Interface edits to a nanobody against a RelE/StbE family toxin

The target was a type II toxin-antitoxin system mRNA interferase toxin of the RelE/StbE family, from a Gammaproteobacteria bacterium, possibly a single domain of it.

Target sequence: MLMSSMIVSNDECYGTYHREAKRKGPRKPPRQISSDEKYEENLENHNYSNDIVDEIKKITQLFIERKDTVLRSNHNAHELDGPLIGFSSLHLYPSEYGDRDIVILYKIHRDDHVVLHKIGSHEYVYGKSKRK

Starting nanobody (VHH) sequence: QVQLQESGGGLEQAGDSLRLSCAASGLTSSTSAMGWFRQAPGKEREFVAYILRVIGLAYYTNSVKGRFTISRDNAKNTVYLQMNSLKPEDTAVYYCARRRRGRPNIYNPDNYYWGQGTQVTVSS

Predicted complex (target, then binder):
């Protein structure tokens, strides 16, 4: 059972071209993606522009293809602590300005399955718990 | 309450096309991502396709990739499954599915509410 960020198809990393596999060396299968109900609700309510939707799709594909170095370097993907221990987050864009303040809260289970939990502003995702 | 009504099943020959529809009523708008499963005689219900409502991401099982297309009409709260290049192995009862709250794994049949099912039969 497979999950893909592409509208049309599931990706098979180990079975490319749908031919007998002639590939050398081990490859990990593509990750599965699931969405929490809150994540889907966030997408509906934010009504993001097409360029932002395209970025969300690109990031979903990066998870599926296991491009974790790109997620860390370009999107500041990292594990969280404190009240959100056990979750990770990333930023769609390198600067946090206006309508580009978009964070994805997620969790990776056993390095195989990404569950997308929330998407929204820094304040929405991390909460308003601020102290001096 | 949410009700799911499938339609469009029937008897087809191999190579033909068929379009299934699933209308959702009862308006649970915030969690309206929907999909299709199918169950062949003597087999377990299996994932076919799933579509997120807002951004149009669609997921397919490998055996239908390139032949089936899931789409949606949000104004009508309706999801479609366009089934092209039908094969006898596509013969099954097709179930419209809507995900249960708090159940993030989209591949687990236990995480869904189901429609009544519509029979698709493909003869060689």
């Amino acid at each position: 059972m497979l999950m893909s960020s592409m509208i049309v198809s599931n990706d098979e990393c180990y079975g490319t071209y749908h031919r007998e596999a002639k590939r050398k060396g081990p490859r990990k299968p593509p990750r599965q993606i699931s969405s929490d109900e809150k994540y889907e609700e966030n997408l509906e309510n934010h009504n993001y522009s097409n360029d932002i939707v395209d970025e969300i799709k690109k990031i979903t594909q990066l998870f599926i293809e296991r491009k974790d170095t790109v997620l860390r370097s370009n999107h500041n993907a990292h594990e969280l602590d404190g009240p959100l221990i056990g979750f990770s987050s990333l930023h769609l864009y390198p600067s946090e300005y206006g309508d580009r303040d978009i964070v994805i809260l997620y969790k990776i289970h056993r390095d195989d399955h990404v569950v997308l939990h929330k998407i929204g502003s820094h304040e929405y995702v991390y909460g308003k718990s601020k102290r001096k | 309450q949410v009700q799911l009504q499938e339609s469009g099943g029937g008897l087809e020959q191999a190579g033909d096309s068929l379009r299934l529809s699933c209308a959702a009523s009862g308006l649970t708008s915030s969690t309206s991502a929907m999909g299709w499963f199918r169950q062949a005689p003597g087999k377990e219900r299996e994932f076919v396709a799933y579509i997120l409502r807002v951004i149009g991401l669609a997921y397919y099982t490998n055996s239908v990739k390139g032949r089936f297309t899931i789409s949606r009409d949000n104004a009508k709260n309706t999801v479609y499954l366009q089934m092209n290049s039908l094969k006898p192995e596509d013969t099954a009862v097709y179930y419209c599915a809507r995900r249960r709250r708090g159940r993030p794994n989209i591949y687990n049949p236990d995480n869904y509410y189901w429609g009544q099912g519509t029979q698709v039969t493909v003869s060689s």

The site comprised target strands bearing Gln32 to Ser35, His113, Val115 and Leu116, helical residues between Glu37 and Ile64, and loop residues including Asp36 and His46 to Tyr48. Numbering ran sequentially along each chain, without an antibody scheme.

All structures and effects were computed, and none was measured by experiment. Each step edited the best nanobody so far, called the template, and was compared with it. The starting design could not be placed reliably on the target.

1. The modeled complex suggested that asparagine in place of Leu52 and leucine in place of Ile55, both in CDR2, loosened binding. Neither design had a dependable orientation, so contacts could not explain the decline. The starting design remained the template.

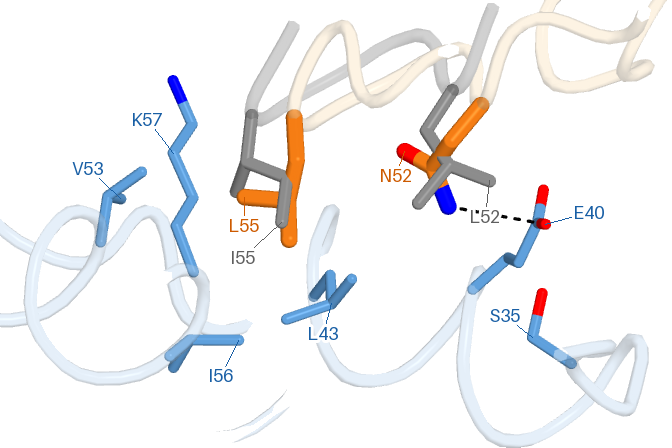
Asparagine in place of Leu52 and leucine in place of Ile55 near target Glu40, Leu43 and Val53, with old side chains gray, new ones orange and target residues blue. These views use one predicted model apiece and draw its polar contacts as dashes; a bond that most other predictions lack is treated as absent in the text.

2. Serine in place of Tyr59, in CDR2, was modeled next and appeared to impair binding. The edit removed an aromatic ring while keeping a hydroxyl, but the binder's position was too uncertain to identify a lost contact. It was discarded.

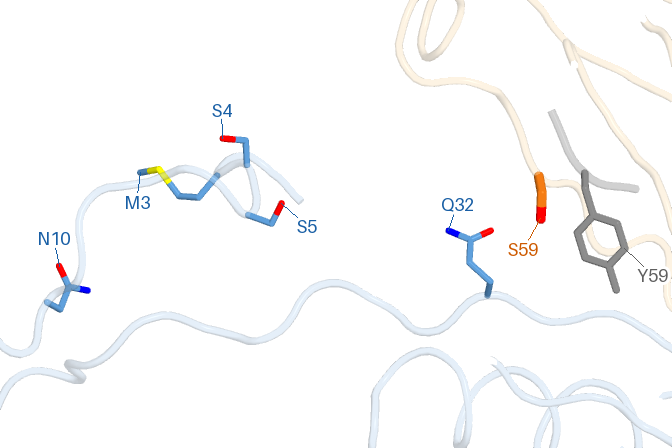
Serine in place of Tyr59, with target Met3, Ser4, Asn10 and Gln32.

3. With tryptophan in place of Ile55, the target was expected to be held about equally tightly. The binder still had no settled position, suggesting that aromatic bulk alone did not anchor CDR2. The template stood.

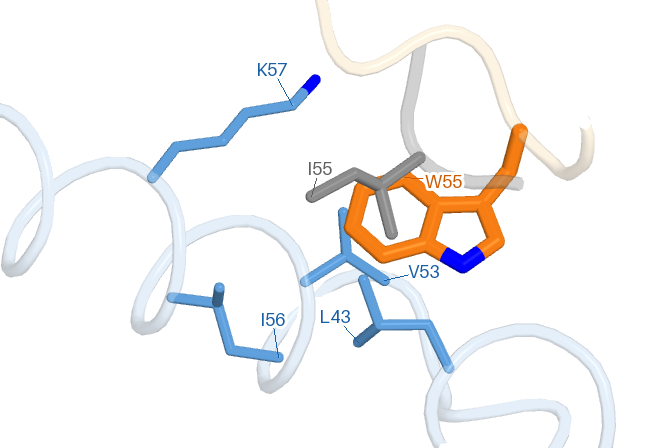
Tryptophan in place of Ile55, with target Leu43, Val53, Ile56 and Lys57.

4. Against the template, the variant with proline in place of Ala58 (CDR2) and leucine in place of Ile106 (CDR3) lost on predicted affinity. Proline restricts the backbone and leucine shifts a side-chain branch, but no trustworthy contacts were available to implicate either. Both were dropped.

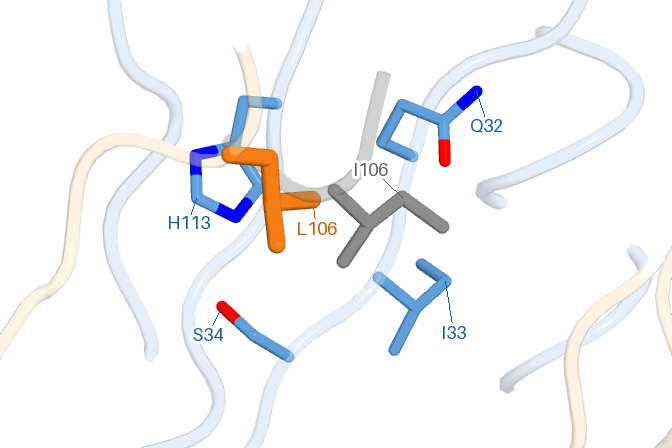
Leucine in place of Ile106 near target Gln32, Ser34 and His113, with the old binder overlaid on the new pose.

5. For phenylalanine in place of Tyr50 and asparagine in place of Gly56, both in CDR2, computed affinity showed no clear departure from the template. Removing a hydroxyl and adding an amide left the binding arrangement unresolved, and neither edit was kept.

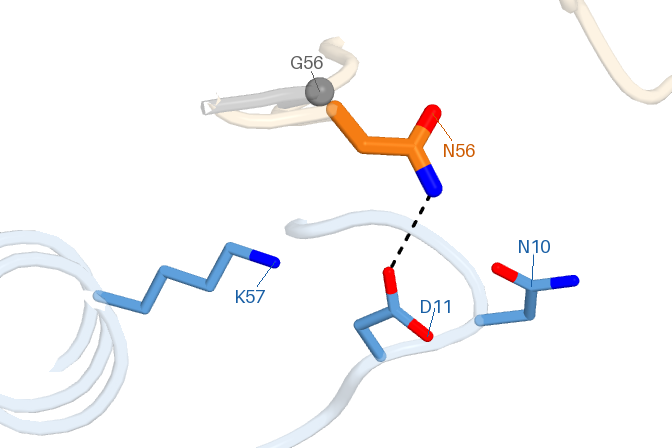
Asparagine in place of Gly56, with target Asn10, Asp11 and Lys57.

6. With leucine in place of Ser29 (CDR1) and tyrosine in place of Ile55, predicted affinity was far higher. A definite interface emerged. Tyr55 lay against target Leu43, Tyr48 and Val53 and hydrogen-bonded to the target backbone at Leu43, His46 and Tyr48. A ring tipped with a hydroxyl plausibly suited this hydrophobic patch edged by polar backbone groups, as isoleucine, leucine and tryptophan had not. Leu29 made no lasting contact, making tyrosine the likelier cause, although it was not tested alone. This variant became the template.

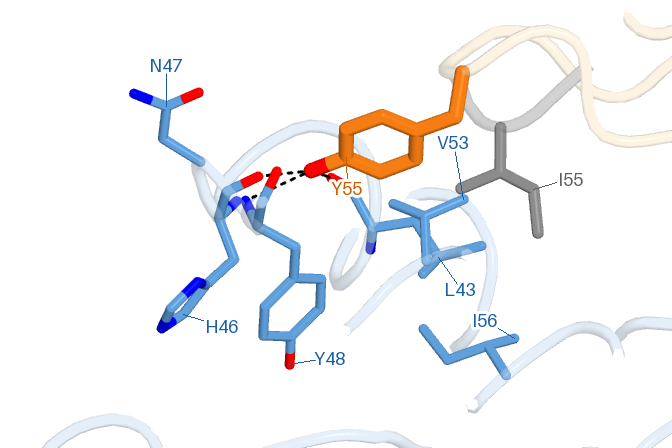
Tyrosine in place of Ile55, with target Leu43, His46, Tyr48 and Val53.

7. The model suggested that threonine in place of Pro104, in CDR3, tightened binding greatly. Proline had touched target Val115 and made a backbone hydrogen bond to target Ser34. Threonine kept the Val115 contact and bonded instead to target Asp36, whose carboxylate suits a hydroxyl donor. Binder Tyr50 also gained contact with target Glu40, and binder Tyr107 with target His113, while binder Leu57 left target Val53. Relief of proline's constraint may therefore have let the loops settle differently. The edit was carried forward.

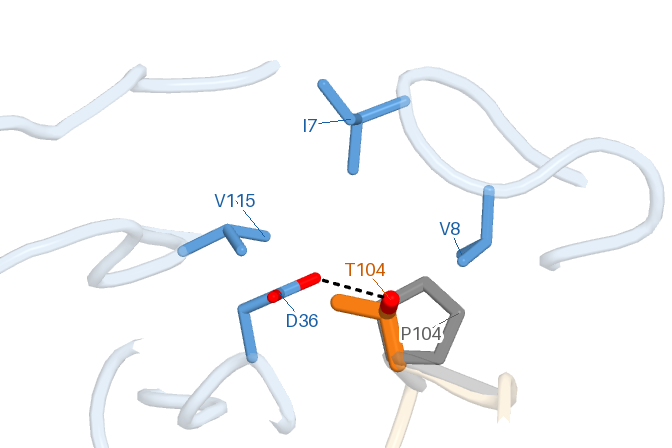
Threonine in place of Pro104 near target Asp36 and Val115, with the old binder overlaid on the new pose.

8. Phenylalanine in place of Leu52, together with phenylalanine in place of Arg101 and aspartate in place of Gly102 in CDR3, appeared in the model to impair binding severely. Phe52 reached target Ser35, Tyr39 and Leu43 besides Glu40, which leucine had already touched. However, Phe101 merely rested against target Glu37, where arginine had formed a salt bridge, and Asp102 lost glycine's backbone hydrogen bond to that residue. The binder shifted, and its Arg53 took over the salt bridge. Removing a positive charge and adding a negative one beside a glutamate was probably unfavorable, though no edit was isolated. All were rejected.

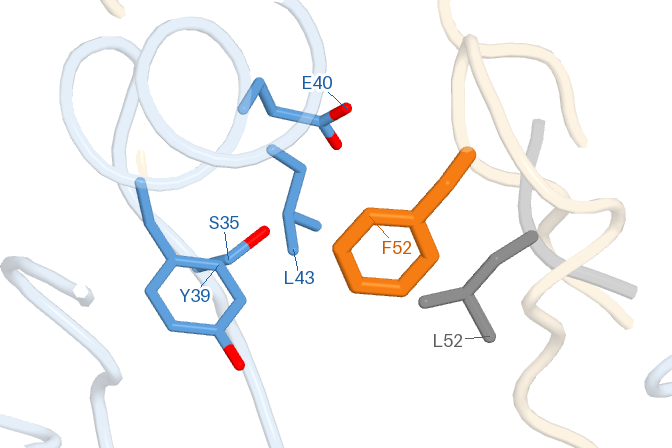
Phenylalanine in place of Leu52, with target Ser35, Tyr39, Glu40 and Leu43.

9. With serine in place of Val54 (CDR2), phenylalanine in place of Tyr55 and lysine in place of Arg99 (CDR3), the target was expected to be held much more weakly. Ser54 kept valine's contact with target Leu43 but not with Glu44. Phe55, lacking the hydroxyl, retained none of tyrosine's contacts. Lys99 reproduced neither arginine's salt bridge to target Glu40 nor its hydrogen bond to the target Ser35 backbone, perhaps because spanning both required the broader guanidinium group. New CDR2 contacts did not compensate, and the template was retained.

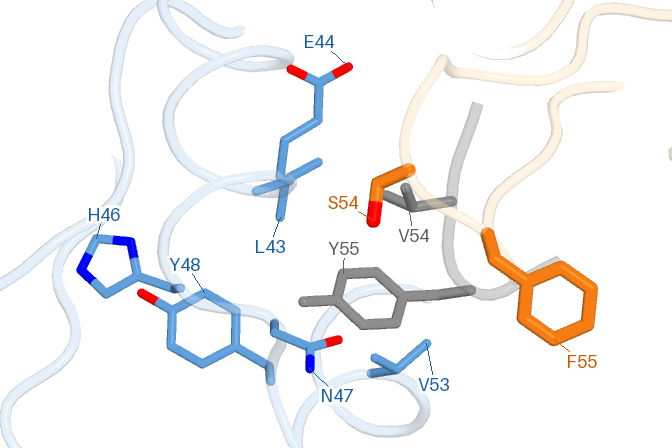
Phenylalanine in place of Tyr55 and serine in place of Val54, with target Leu43, Glu44, His46 and Tyr48.

10. Against the template, the variant with glycine in place of Arg103, in CDR3, lost on predicted affinity. Neither residue engaged the target consistently, but neighboring Thr104 lost its hydrogen bond to target Asp36. Any effect was presumably indirect, through loop shape or charge. The edit was not adopted at this step.

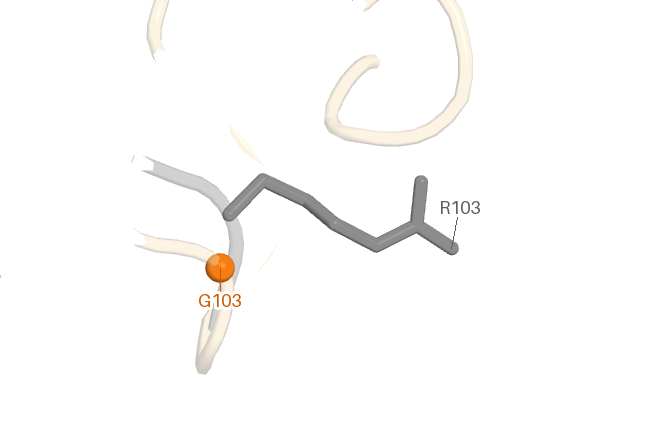
Glycine in place of Arg103, with no target residue near enough to draw.

11. For serine in place of Leu29, isoleucine in place of Leu57 (CDR2) and glycine in place of Arg103, computed affinity improved on the template. Positions 29 and 103 stayed out of regular contact, and Ile57 met target Lys57 as leucine had. Binder Arg53 gained contact with target Glu44, and the backbones of Tyr55 and Thr104 bonded to target Lys57 and Ser34, respectively. Tyr55 gave up its bond to target Leu43, and Thr104 its contacts with target Asp36 and Val115. Since Gly103 alone had been unfavorable, the gain apparently depended on its companions, though the contacts did not show how. All three edits entered the template.

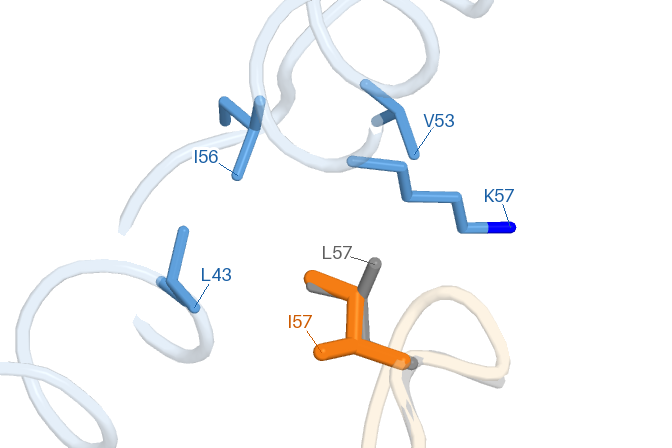
Isoleucine in place of Leu57, with target Leu43, Val53, Ile56 and Lys57.

12. With asparagine in place of Tyr59, alanine in place of Thr104 and serine in place of Tyr107 (CDR3), predicted affinity was far lower, and the binder could no longer be positioned reliably. Tyr59 had rested on target Ile33 and Thr60 and bonded to Ser35. Tyr107 had covered target Gln32 and His113 and bonded to the Ile33 backbone. Thr104 had bonded through its backbone, which alanine could in principle also do, so losing the two rings seemed the likelier cause. The edits were discarded.

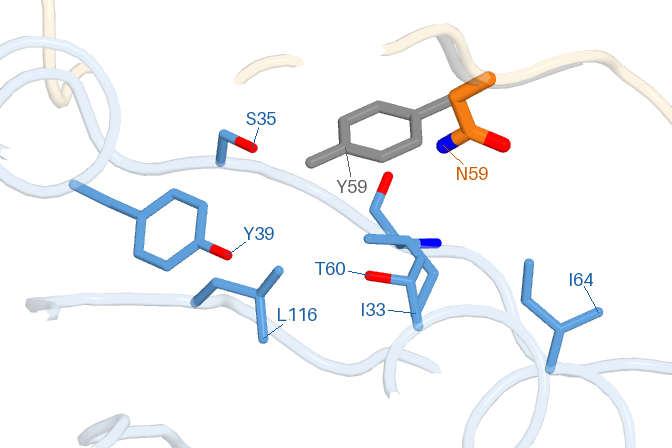
Asparagine in place of Tyr59 near target Ile33, Ser35 and Thr60, with the variant overlaid on the earlier pose.

13. Modeling suggested that isoleucine in place of Ser32 (CDR1), leucine in place of Arg53 (CDR2) and threonine in place of Arg99 loosened binding greatly. No credible arrangement remained. Ser32 had only grazed target Glu44, whereas Arg53 had lain against it and Arg99 had paired with target Glu40. Removing two positive charges facing an acidic helix offered a plausible explanation. The template was unchanged.

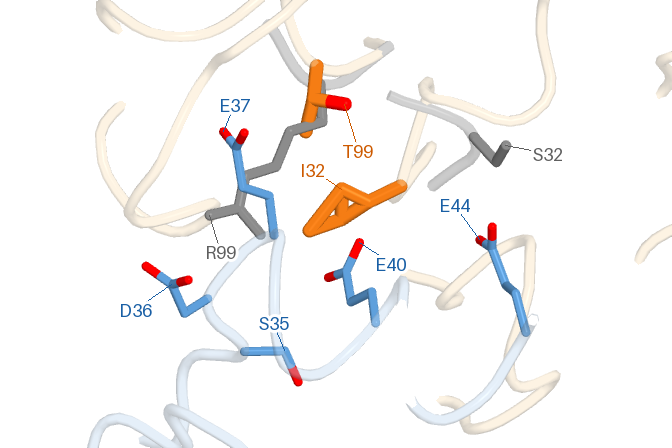
Isoleucine in place of Ser32 and threonine in place of Arg99 near target Ser35, Glu40 and Glu44, with the variant overlaid on the earlier pose.

14. Isoleucine in place of Ser32, glutamate in place of Tyr50 and isoleucine in place of Gly56 were modeled together and appeared to impair binding sharply. The orientation became uncertain. Tyr50 had both touched and hydrogen-bonded to target Glu40, which would probably repel another carboxylate. Ser32 and Gly56 had only brushed target Glu44 and Lys57, respectively, but bulkier residues might have crowded the loops. None was kept.

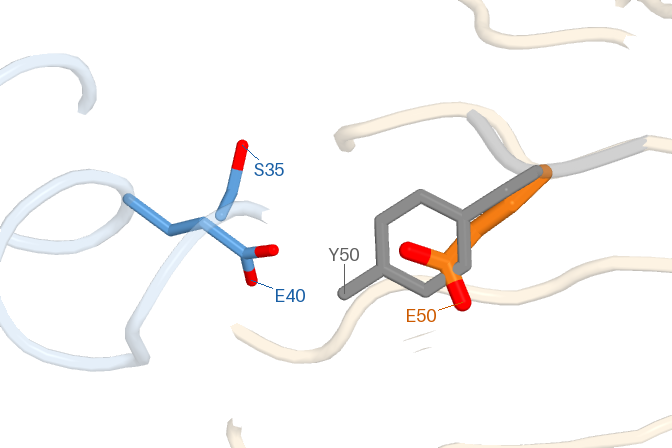
Glutamate in place of Tyr50 near target Ser35 and Glu40, with the variant overlaid on the earlier pose.

15. With leucine in place of Tyr55, arginine in place of Gly103 and phenylalanine in place of Tyr107, the target was expected to be held far more weakly. No dependable complex was obtained. Neither new residue at 55 or 107 had a hydroxyl to offer the target backbone, and leucine also lacked the ring that had met target Leu43, Tyr48 and Val53. Arg103 had been tolerated in earlier templates and seemed less suspect. The template stood.

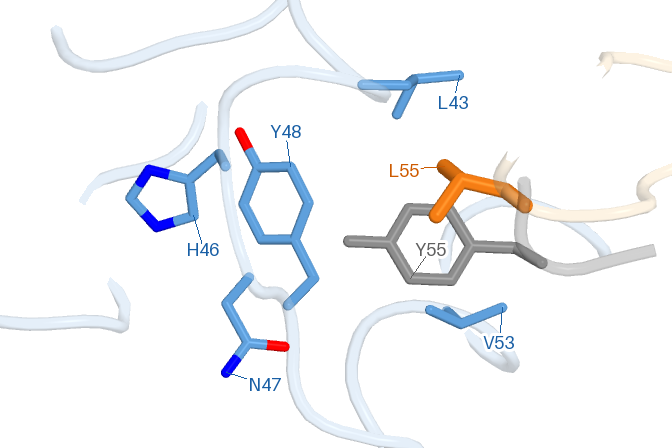
Leucine in place of Tyr55 near target Leu43, His46, Tyr48 and Val53, with the variant overlaid on the earlier pose.

16. Against the template, the variant with asparagine in place of Tyr55 and phenylalanine in place of Tyr59 lost heavily on predicted affinity, and its placement was unreliable. Asparagine offered hydrogen bonding without tyrosine's reach or hydrophobic face. Phenylalanine kept the ring but had no hydroxyl for target Ser35. Either loss could have mattered, and both edits were rejected.

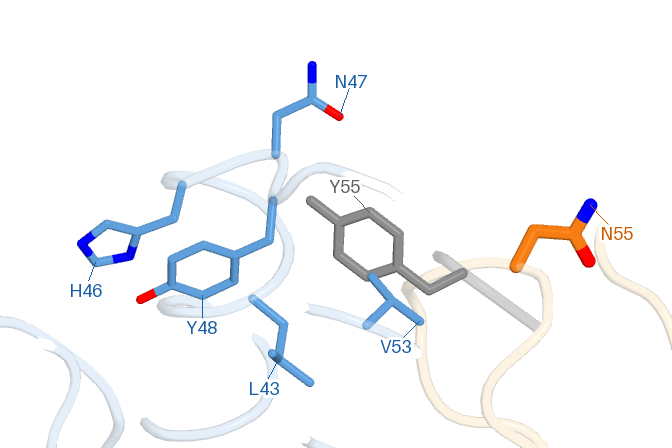
Asparagine in place of Tyr55, with target Leu43, His46, Tyr48 and Val53.

17. For serine in place of Val54 and asparagine in place of Ile106, computed affinity declined steeply from the template. Valine had fitted against target Leu43 and Glu44, and isoleucine had lain against target Ser34 while bonding to it through the backbone. Both polar replacements made only glancing contact. Binder Thr104 also lost its bond to target Ser34, and a few contacts gained elsewhere did not compensate. The branched hydrophobic side chains had probably helped seat both loops. Neither edit was kept.

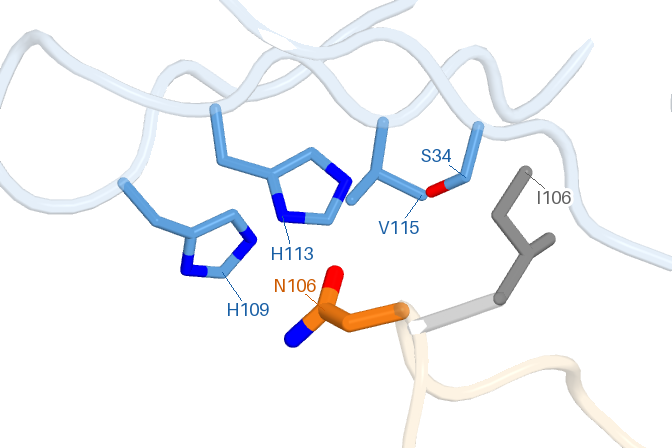
Asparagine in place of Ile106 near target Ser34, His113 and Val115, with the old binder overlaid on the new pose.

The best design overall came from step 11. It differed from the start by Tyr55, Ile57, Gly103 and Thr104, and had far higher predicted affinity and a confidently modeled interface.

Final sequence: QVQLQESGGGLEQAGDSLRLSCAASGLTSSTSAMGWFRQAPGKEREFVAYILRVYGIAYYTNSVKGRFTISRDNAKNTVYLQMNSLKPEDTAVYYCARRRRGGTNIYNPDNYYWGQGTQVTVSS

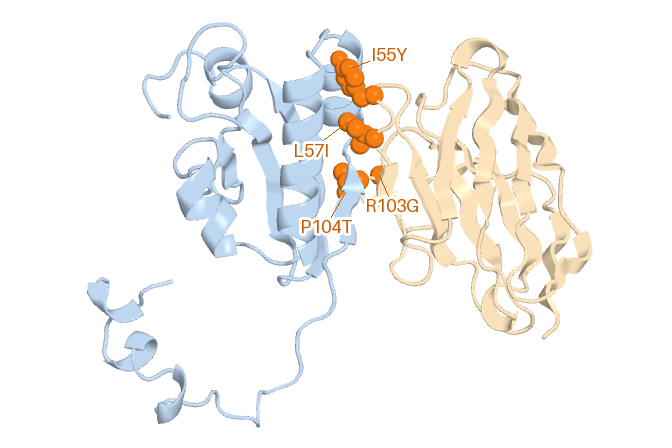
The final complex, with the target pale blue, the binder pale orange and side chains differing from the start as orange spheres.

The predictions favored a binder that engaged three parts of this target, although most positions were tested only in combination. The hydrophobic patch at target Leu43, Tyr48 and Val53 called for tyrosine at binder position 55, supplying both a ring and bonds to the backbone, with hydrophobic Val54 alongside. The acidic helix favored binder Arg99 and Tyr50 at target Glu40, Arg101 and Gly102 at target Glu37, and Arg53 at target Glu44. The strand from target Gln32 to Ser35 favored binder Tyr59 and Tyr107, hydrophobic Ile106, and threonine over proline at 104, with the last two positions bonding through their backbones.

The predictions argued against placing acidic residues opposite the target's glutamates, removing the arginines that faced them, stripping the interface tyrosines of rings or hydroxyls, and making positions 54 and 106 polar together.